The surface covered by this nanobody combines several strands of the DUF4189 domain-containing protein from Mycobacterium with the loops beside them. The strands display aromatic, aliphatic and polar side chains, while the loops are rich in glycine. The structures described here are models, and every effect on binding comes from calculation rather than experiment.

Target sequence: MPLHSAEAHTHKPVAHADQGSIAVVRPVPPSTRYGAIAVADNGAIGKAWRHRSRTDADQAALRQCGSPGCKVVSRFIGCGAVAHDGSVYHGGIGSTRPAAEQNAMTRLGGGWIVTWACN

Starting nanobody: QVQLVESGGGLVQAGGSLRLSCAASGYTSSIKAMGWFRQAPGKEREGVAAMIRRNDIALYADSVKGRFTISRDKGKNTVYLQMDSLKPEDTATYYCAAKLSRGEGTKGFHWGQGTQVTVSS

Backbone model:
């Protein structure tokens, strides 16, 4: 049961790219949301989704994970997942939960899904 | 060589419980993790629960969290899966699996023969 506070929304102006005399601003879509999953070897897990920046998502996931060994293993715009193959964690991403889970288990003969989250 | 023997499957009514056991024998010092997968007809095999040897961390599929509990007998290489609040969707062949540290690290898991769990509505 993930809990997230409402986040303040900000707009990011983008740099000019046109070689003519007229500046062209490329807006960052305000609906883009970012998520992250962090894990530690002691079994701690942190998940974040629907953040307005990758930095905010990473920090929220690490804060929820709450252990010294926590590392972000999945950074996602759609869905993220984490699998464990008996030795190490593997992160995955995809546009859907099943795709992210399958991506986390790529090249494994099998593995156990640890967690997932979607924006 | 590791051998895995499952037991404890059967037929149970929805809402009921079963306990699966998996005993490992042979060169068990190479085992890094033991756990359970399941496969229903026409579906891909999916991980259900696992116990990591190094730190006894238990892992669960979201669909079974809060209903299933994996545990290990200290001093024996046996893992158990306590399955409570069973649903018809839990009907599958359940396979014990072990991930080994040597010679098998890139090939996946050693598997038991499977035990059938059938949950009637």
């Amino acid at each position: 049961m993930p809990l997230h506070s409402a986040e303040a929304h900000t707009h990011k102006p983008v740099a000019h790219a046109d070689q003519g005399s007229i500046a062209v601003v490329r807006p960052v879509p305000p609906s883009t949301r970012y998520g992250a999953i962090a894990v530690a070897d002691n079994g701690a897990i942190g998940k974040a989704w629907r953040h307005r920046s990758r930095t905010d998502a990473d920090q929220a996931a690490l804060r929820q994970c709450g252990s010294p060994g926590c590392k972000v293993v999945s950074r996602f715009i759609g869905c993220g997942a984490v699998a464990h193959d008996g030795s190490v964690y593997h992160g995955g991403i995809g546009s859907t939960r099943p795709a992210a889970e399958q991506n986390a288990m790529t090249r494994l003969g099998g593995g156990w899904i640890v967690t997932w989250a979607c924006n | 060589q590791v051998q895995l023997v499952e037991s404890g499957g059967g037929l149970v009514q929805a809402g009921g419980s079963l306990r699966l056991s998996c005993a490992a024998s042979g060169y068990t010092s190479s085992i890094k993790a033991m756990g359970w997968f399941r496969q229903a007809p026409g579906k891909e095999r999916e991980g259900v629960a696992a116990m990591i040897r190094r730190n006894d961390i238990a892992l669960y599929a979201d669909s079974v969290k809060g209903r299933f509990t994996i545990s290990r007998d200290k001093g024996k290489n046996t893992v158990y899966l306590q399955m409570d609040s069973l649903k018809p969707e839990d009907t599958a062949t359940y396979y014990c699996a072990a991930k080994l540290s040597r010679g098998e690290g890139t090939k996946g898991f050693h598997w038991g023969q499977g035990t059938q769990v059938t949950v009637s509505s």

Residues are numbered sequentially along each chain, not by an antibody convention. Each step makes one mutation in the baseline, the best design so far, and is compared with it.

## Step 1: A33Q

Binder A33, in CDR1, rests against target G86. Replacing it with glutamine is predicted to be severely damaging, and the starting design remains the baseline. The variant cannot be placed reliably on the target. A methyl group can lie very close to a glycine backbone, and the longer, polar side chain probably does not fit there.

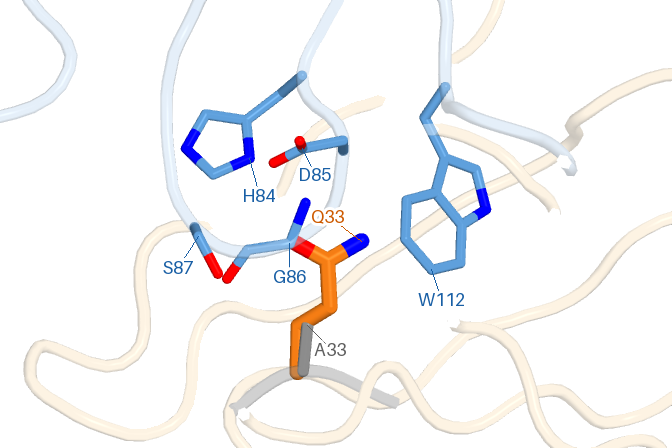
A33Q laid onto the earlier pose near target H84, G86 and W112, with the old side chain gray, the new one orange and target residues blue. These views use one predicted model apiece and draw its polar contacts as dashes; the text goes by what most predictions agree on, which may be fewer bonds.

## Step 2: K32L

The neighboring CDR1 residue, K32, only grazes target G86 and S87. Mutation to leucine brings a predicted gain and is carried forward. Leucine makes equally little contact, so its own interactions do not explain the result. The benefit may be indirect, since binder K107 gains a hydrogen bond to the backbone of target R107.

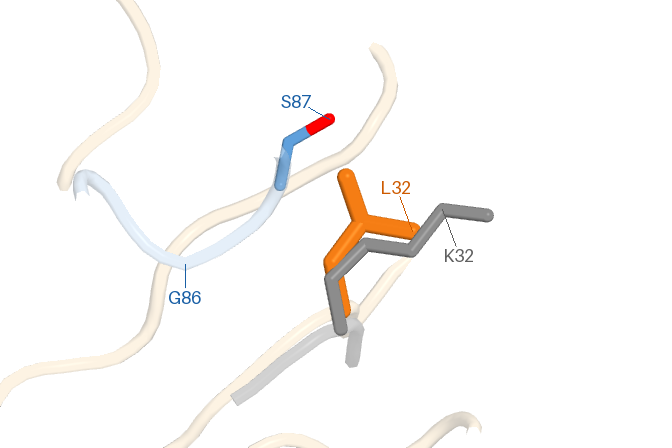
K32L beside target G86 and S87.

## Step 3: K107S

Besides forming that hydrogen bond, K107 of CDR3 lies along target R107, L108 and G109. With serine in its place, the design is expected to be a weaker binder, so lysine stays. Serine keeps no stable contact, probably because it is too short to reach this loop.

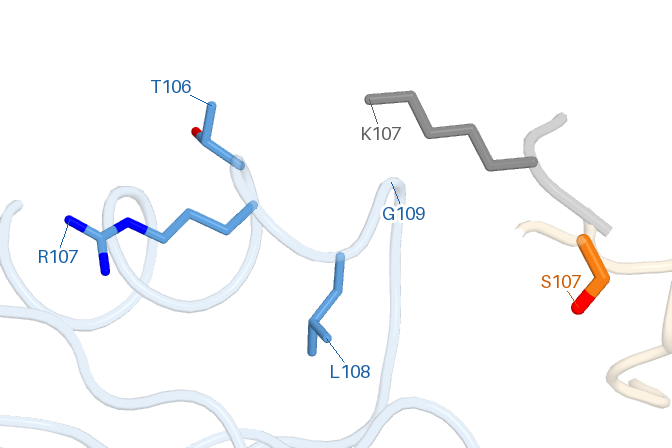
K107S with target T106, R107, L108 and G109.

## Step 4: I52G

In CDR2, I52 sits against target H84 and G86, and glycine removes its side chain entirely. The result is a large predicted loss, and the mutation is dropped. No dependable binding arrangement emerges, which suggests that isoleucine fills space needed to seat the nanobody.

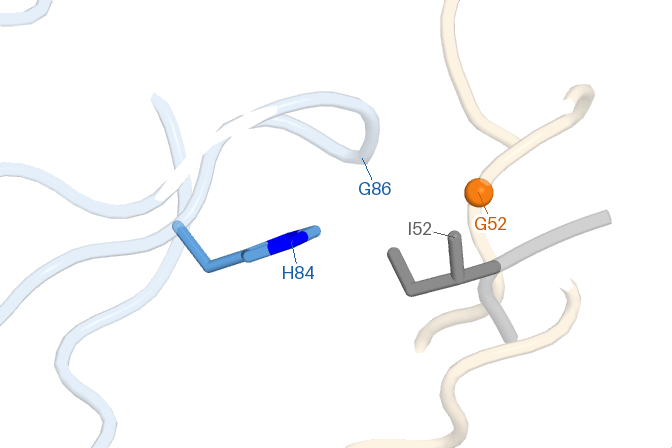
I52G next to target H84 and G86.

## Step 5: L32I

Binder L32, at the fringe of target G86 and S87, is exchanged for its isomer isoleucine. The variant underperforms in silico, and leucine is retained. Although I32 settles against target S87, binder D62 loses a salt bridge to target R97, and binder K107 loses its hydrogen bond to target R107. Branching nearer the backbone may alter how CDR1 sits, with effects across the interface.

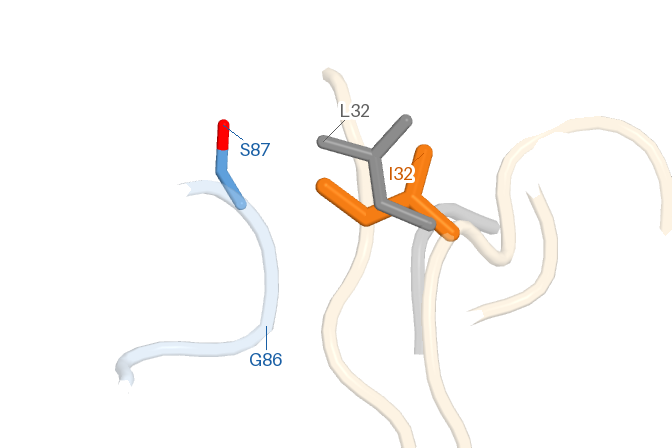
L32I alongside target G86 and S87.

## Step 6: I57V

I57 of CDR2 touches target N42 and G43. Shortening it to valine is predicted to be advantageous, and this design becomes the baseline. V57 touches only N42, while binder N55 gains a hydrogen bond to target D41. In CDR1, L32 now meets target G86, and A33 trades target G86 for W112. The smaller side chain plausibly lets the binder loops settle differently.

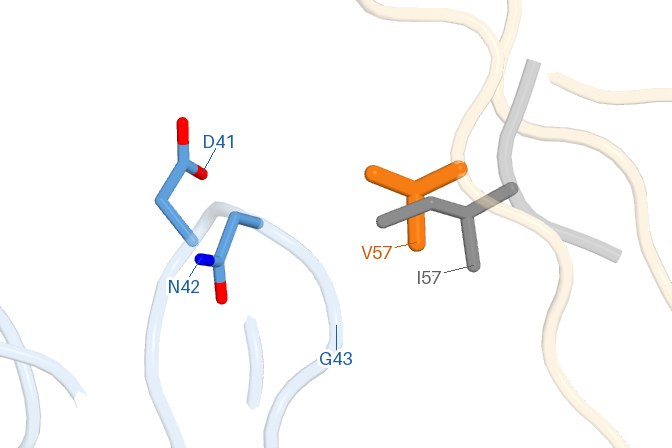
I57V with target D41, N42 and G43.

## Step 7: A50F

A50, also in CDR2, offers just a methyl group to target W112. The phenylalanine variant outperforms the baseline in silico and replaces it. F50 lies against the same tryptophan, now joined by binder I52, while binder K99 gains contact with target D85 and G110. A broad nonpolar ring suits an indole, which probably outweighs the loss of hydrogen bonds from the backbones of binder W36 and A49 to target W112.

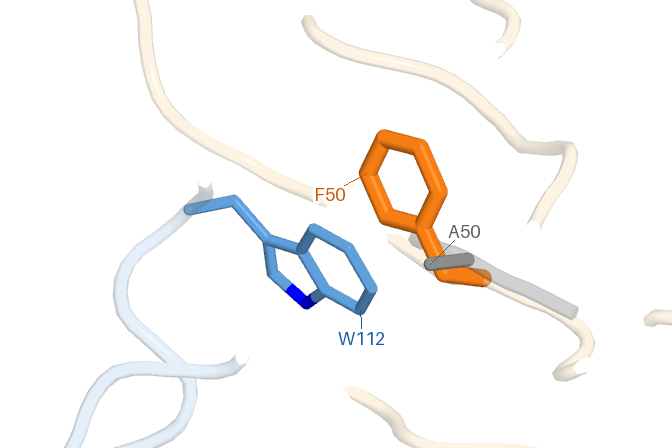
A50F beside target W112.

## Step 8: F50Y

Tyrosine adds a hydroxyl to binder F50, the ring that meets target W112. This variant is expected to be a much weaker binder and is set aside. Y50 still contacts the tryptophan, so the contacts alone offer no explanation. One possibility is that the hydroxyl is buried without enough room or a hydrogen-bond partner.

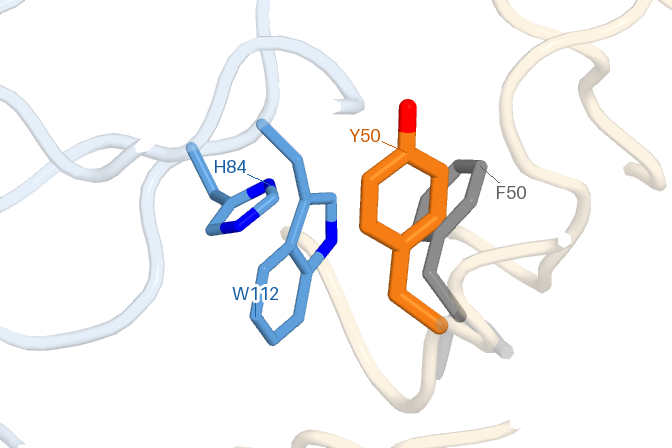
F50Y with target H84 and W112.

## Step 9: L59F

L59 of CDR2 lies against target H84 and Y89. Enlarging it to phenylalanine gives a predicted loss, leaving the baseline unchanged. The ring keeps both partners and also reaches target W112 and V114. However, binder F37 loses contact with target W112, and binder D62 loses its salt bridge to target K47 and hydrogen bond to target T115. The added packing apparently fails to repay these framework losses.

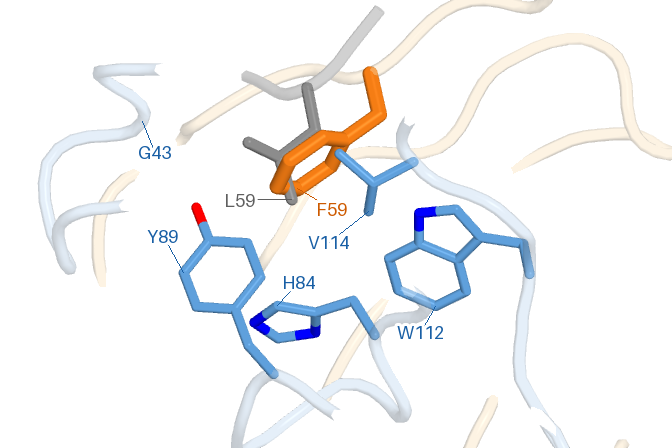
L59F among target H84, Y89, W112 and V114.

## Step 10: F109Y

In CDR3, F109 covers target G111 and W112. Mutation to tyrosine is predicted to be highly damaging and is not kept. Y109 instead lies against target D85 and hydrogen-bonds to its backbone. The nanobody shifts, taking its A33 and I52 away from target W112. The new polar bond seems a poor exchange for nonpolar packing around the tryptophan.

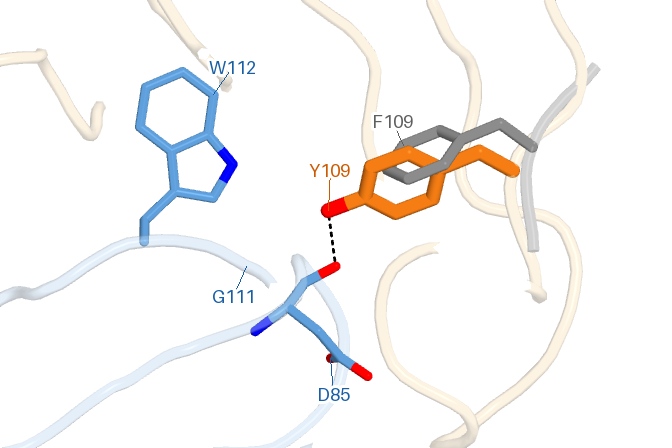
F109Y, with the old binder laid onto the new pose, near target D85, G111 and W112.

## Step 11: F109T

The same binder phenylalanine, resting on target G111 and W112, is replaced by small, polar threonine. The design underperforms by a wide margin in silico, so F109 stays. Threonine has no lasting contact with the target and probably cannot span the distance that the ring covers.

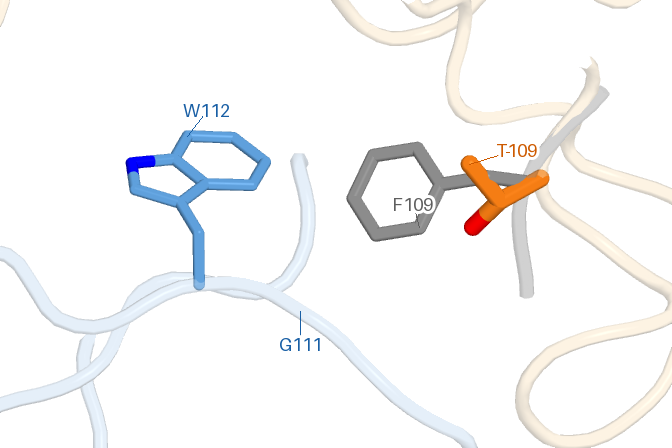
F109T next to target G111 and W112.

## Step 12: K99S

K99 of CDR3 touches target D85 and G110 and hydrogen-bonds to the D85 backbone. Serine here produces a large predicted loss, and lysine is retained. S99 preserves the hydrogen bond but loses the packing against both residues. This suggests that lysine contributes through its long side chain, which bridges the target loops, though its charge may also matter.

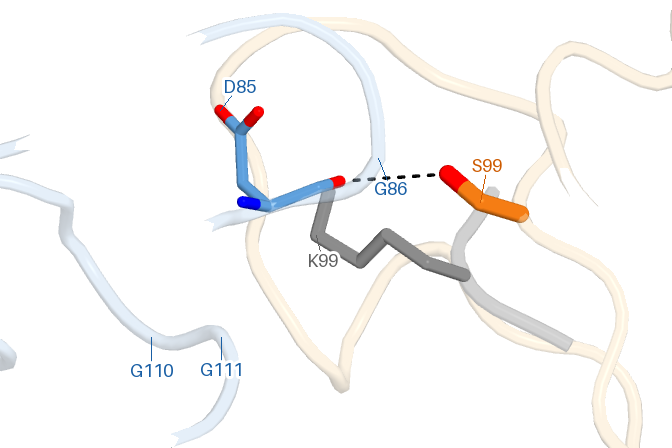
K99S with target D85, G86, G110 and G111.

## Step 13: F109I

Isoleucine substitutes a branched hydrocarbon for the binder F109 ring at target G111 and W112. A far weaker binder is expected, and the baseline stands. I109 merely brushes target D85, and the nanobody moves, separating its I52 from target H84. Binder K99 gains a salt bridge with target D85, apparently too little to compensate. Hydrophobicity alone seems insufficient at this position.

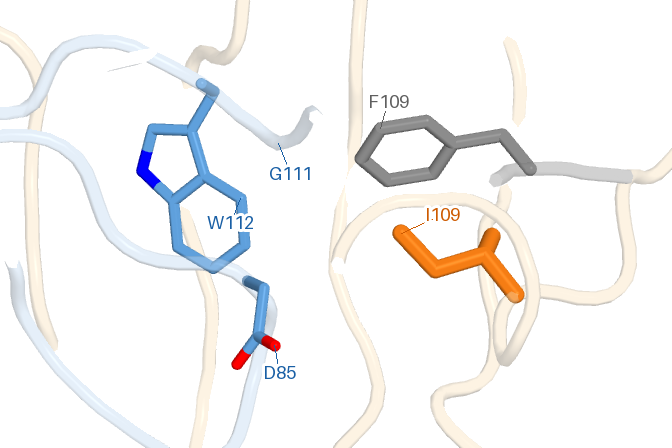
F109I near target D85, G111 and W112.

## Step 14: F50L

Binder F50, in contact with target W112, becomes leucine. The predicted loss is large, and phenylalanine remains. L50 still reaches the tryptophan, but the nanobody repositions and its A33 and I52 no longer do. The flat phenyl ring may support the arrangement of its neighbors as well as making its own contact.

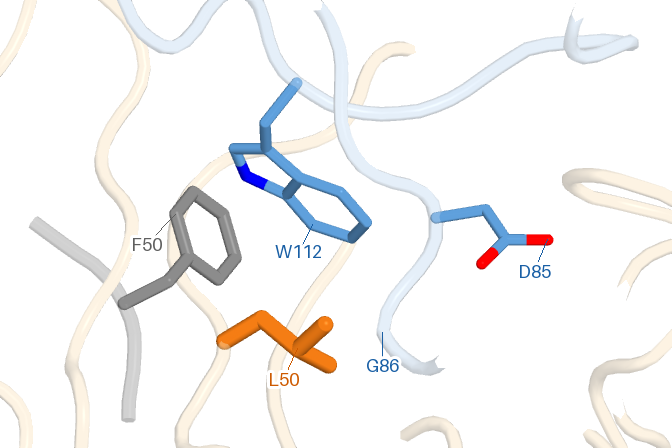
F50L with target D85, G86 and W112.

## Step 15: F109L

Leucine takes the place of binder F109, which lies over target G111 and W112. In silico, the variant falls far below the baseline and is discarded. Like isoleucine, L109 only skims target D85 in an altered pose, and binder A33 leaves target W112. The similar behavior of the two isomers points to a need for the size and flatness of the ring.

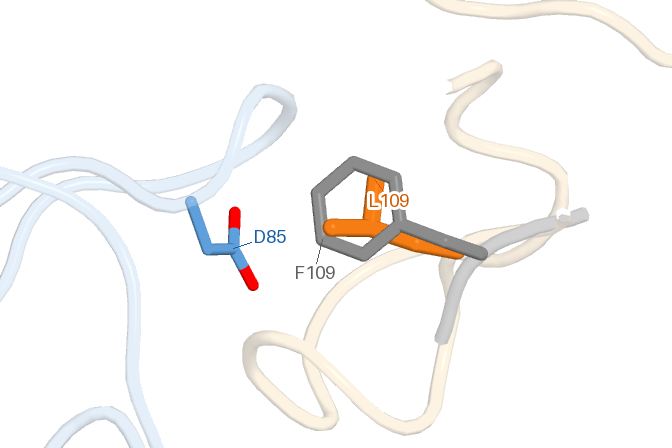
F109L near target D85, with the old binder laid onto the new pose.

## Step 16: I52L

Binder I52 now contacts target H84, G86 and W112, and leucine keeps its volume while moving its branch point. The mutation is predicted to be strongly damaging and is not adopted. L52 makes only glancing contact with target D41, H84 and G86, and as the nanobody shifts, its K99 loses target G110. Side-chain shape therefore appears to matter here as well as bulk.

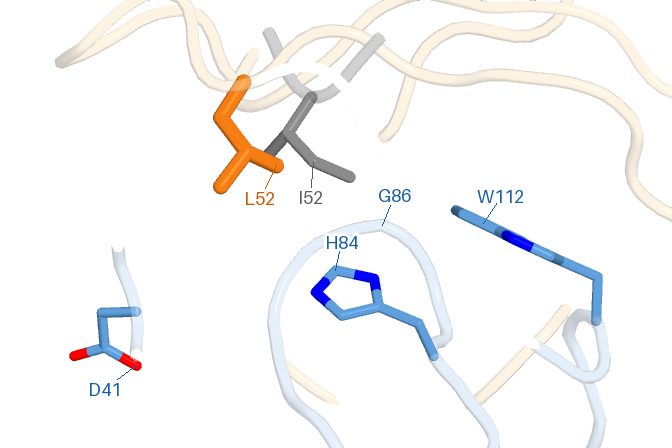
I52L among target D41, H84, G86 and W112.

## What the target favors

The best design carries K32L, I57V and A50F. It is expected to be a much stronger binder than the starting nanobody, and its interface is modelled with confidence.

Final nanobody: QVQLVESGGGLVQAGGSLRLSCAASGYTSSILAMGWFRQAPGKEREGVAFMIRRNDVALYADSVKGRFTISRDKGKNTVYLQMDSLKPEDTATYYCAAKLSRGEGTKGFHWGQGTQVTVSS

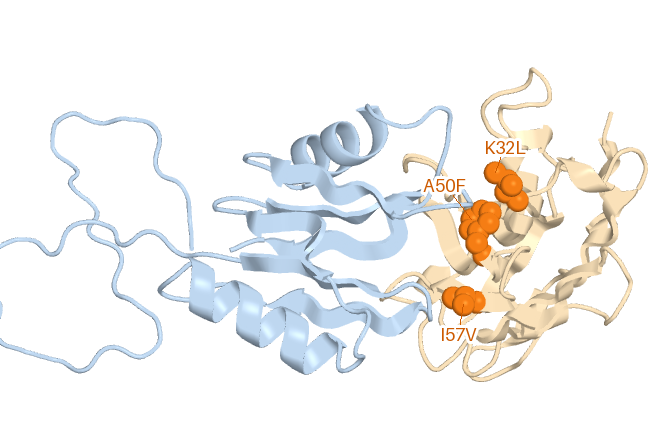
The final complex, with the target pale blue, the binder pale orange and side chains that differ from the start as orange spheres.

The predictions favor a closely fitted nonpolar cluster around target W112, formed by binder A33, F37, F50, I52 and F109. Among the residues tried, phenylalanine is preferred at binder positions 50 and 109, isoleucine at 52 and small alanine at 33. Nearby, the models favor leucine at binder positions 32 and 59, the latter against target H84 and Y89, and compact valine at 57 against target N42.

Polar contacts surround this cluster. Binder N55 bonds to the backbone of target D41, binder D62 engages target K47 and T115, and binder G108 pairs with the backbone of target G109. Long lysines are favored over serine at binder position 107 and especially at 99, which reaches target D85 and G110.

The predictions argue against adding a hydroxyl to binder F50 or F109, replacing either ring with an aliphatic side chain, crowding position 33, or emptying or reshaping position 52. They also disfavor mutations that win a new local contact at the cost of the packing around target W112 or the polar bonds that border it.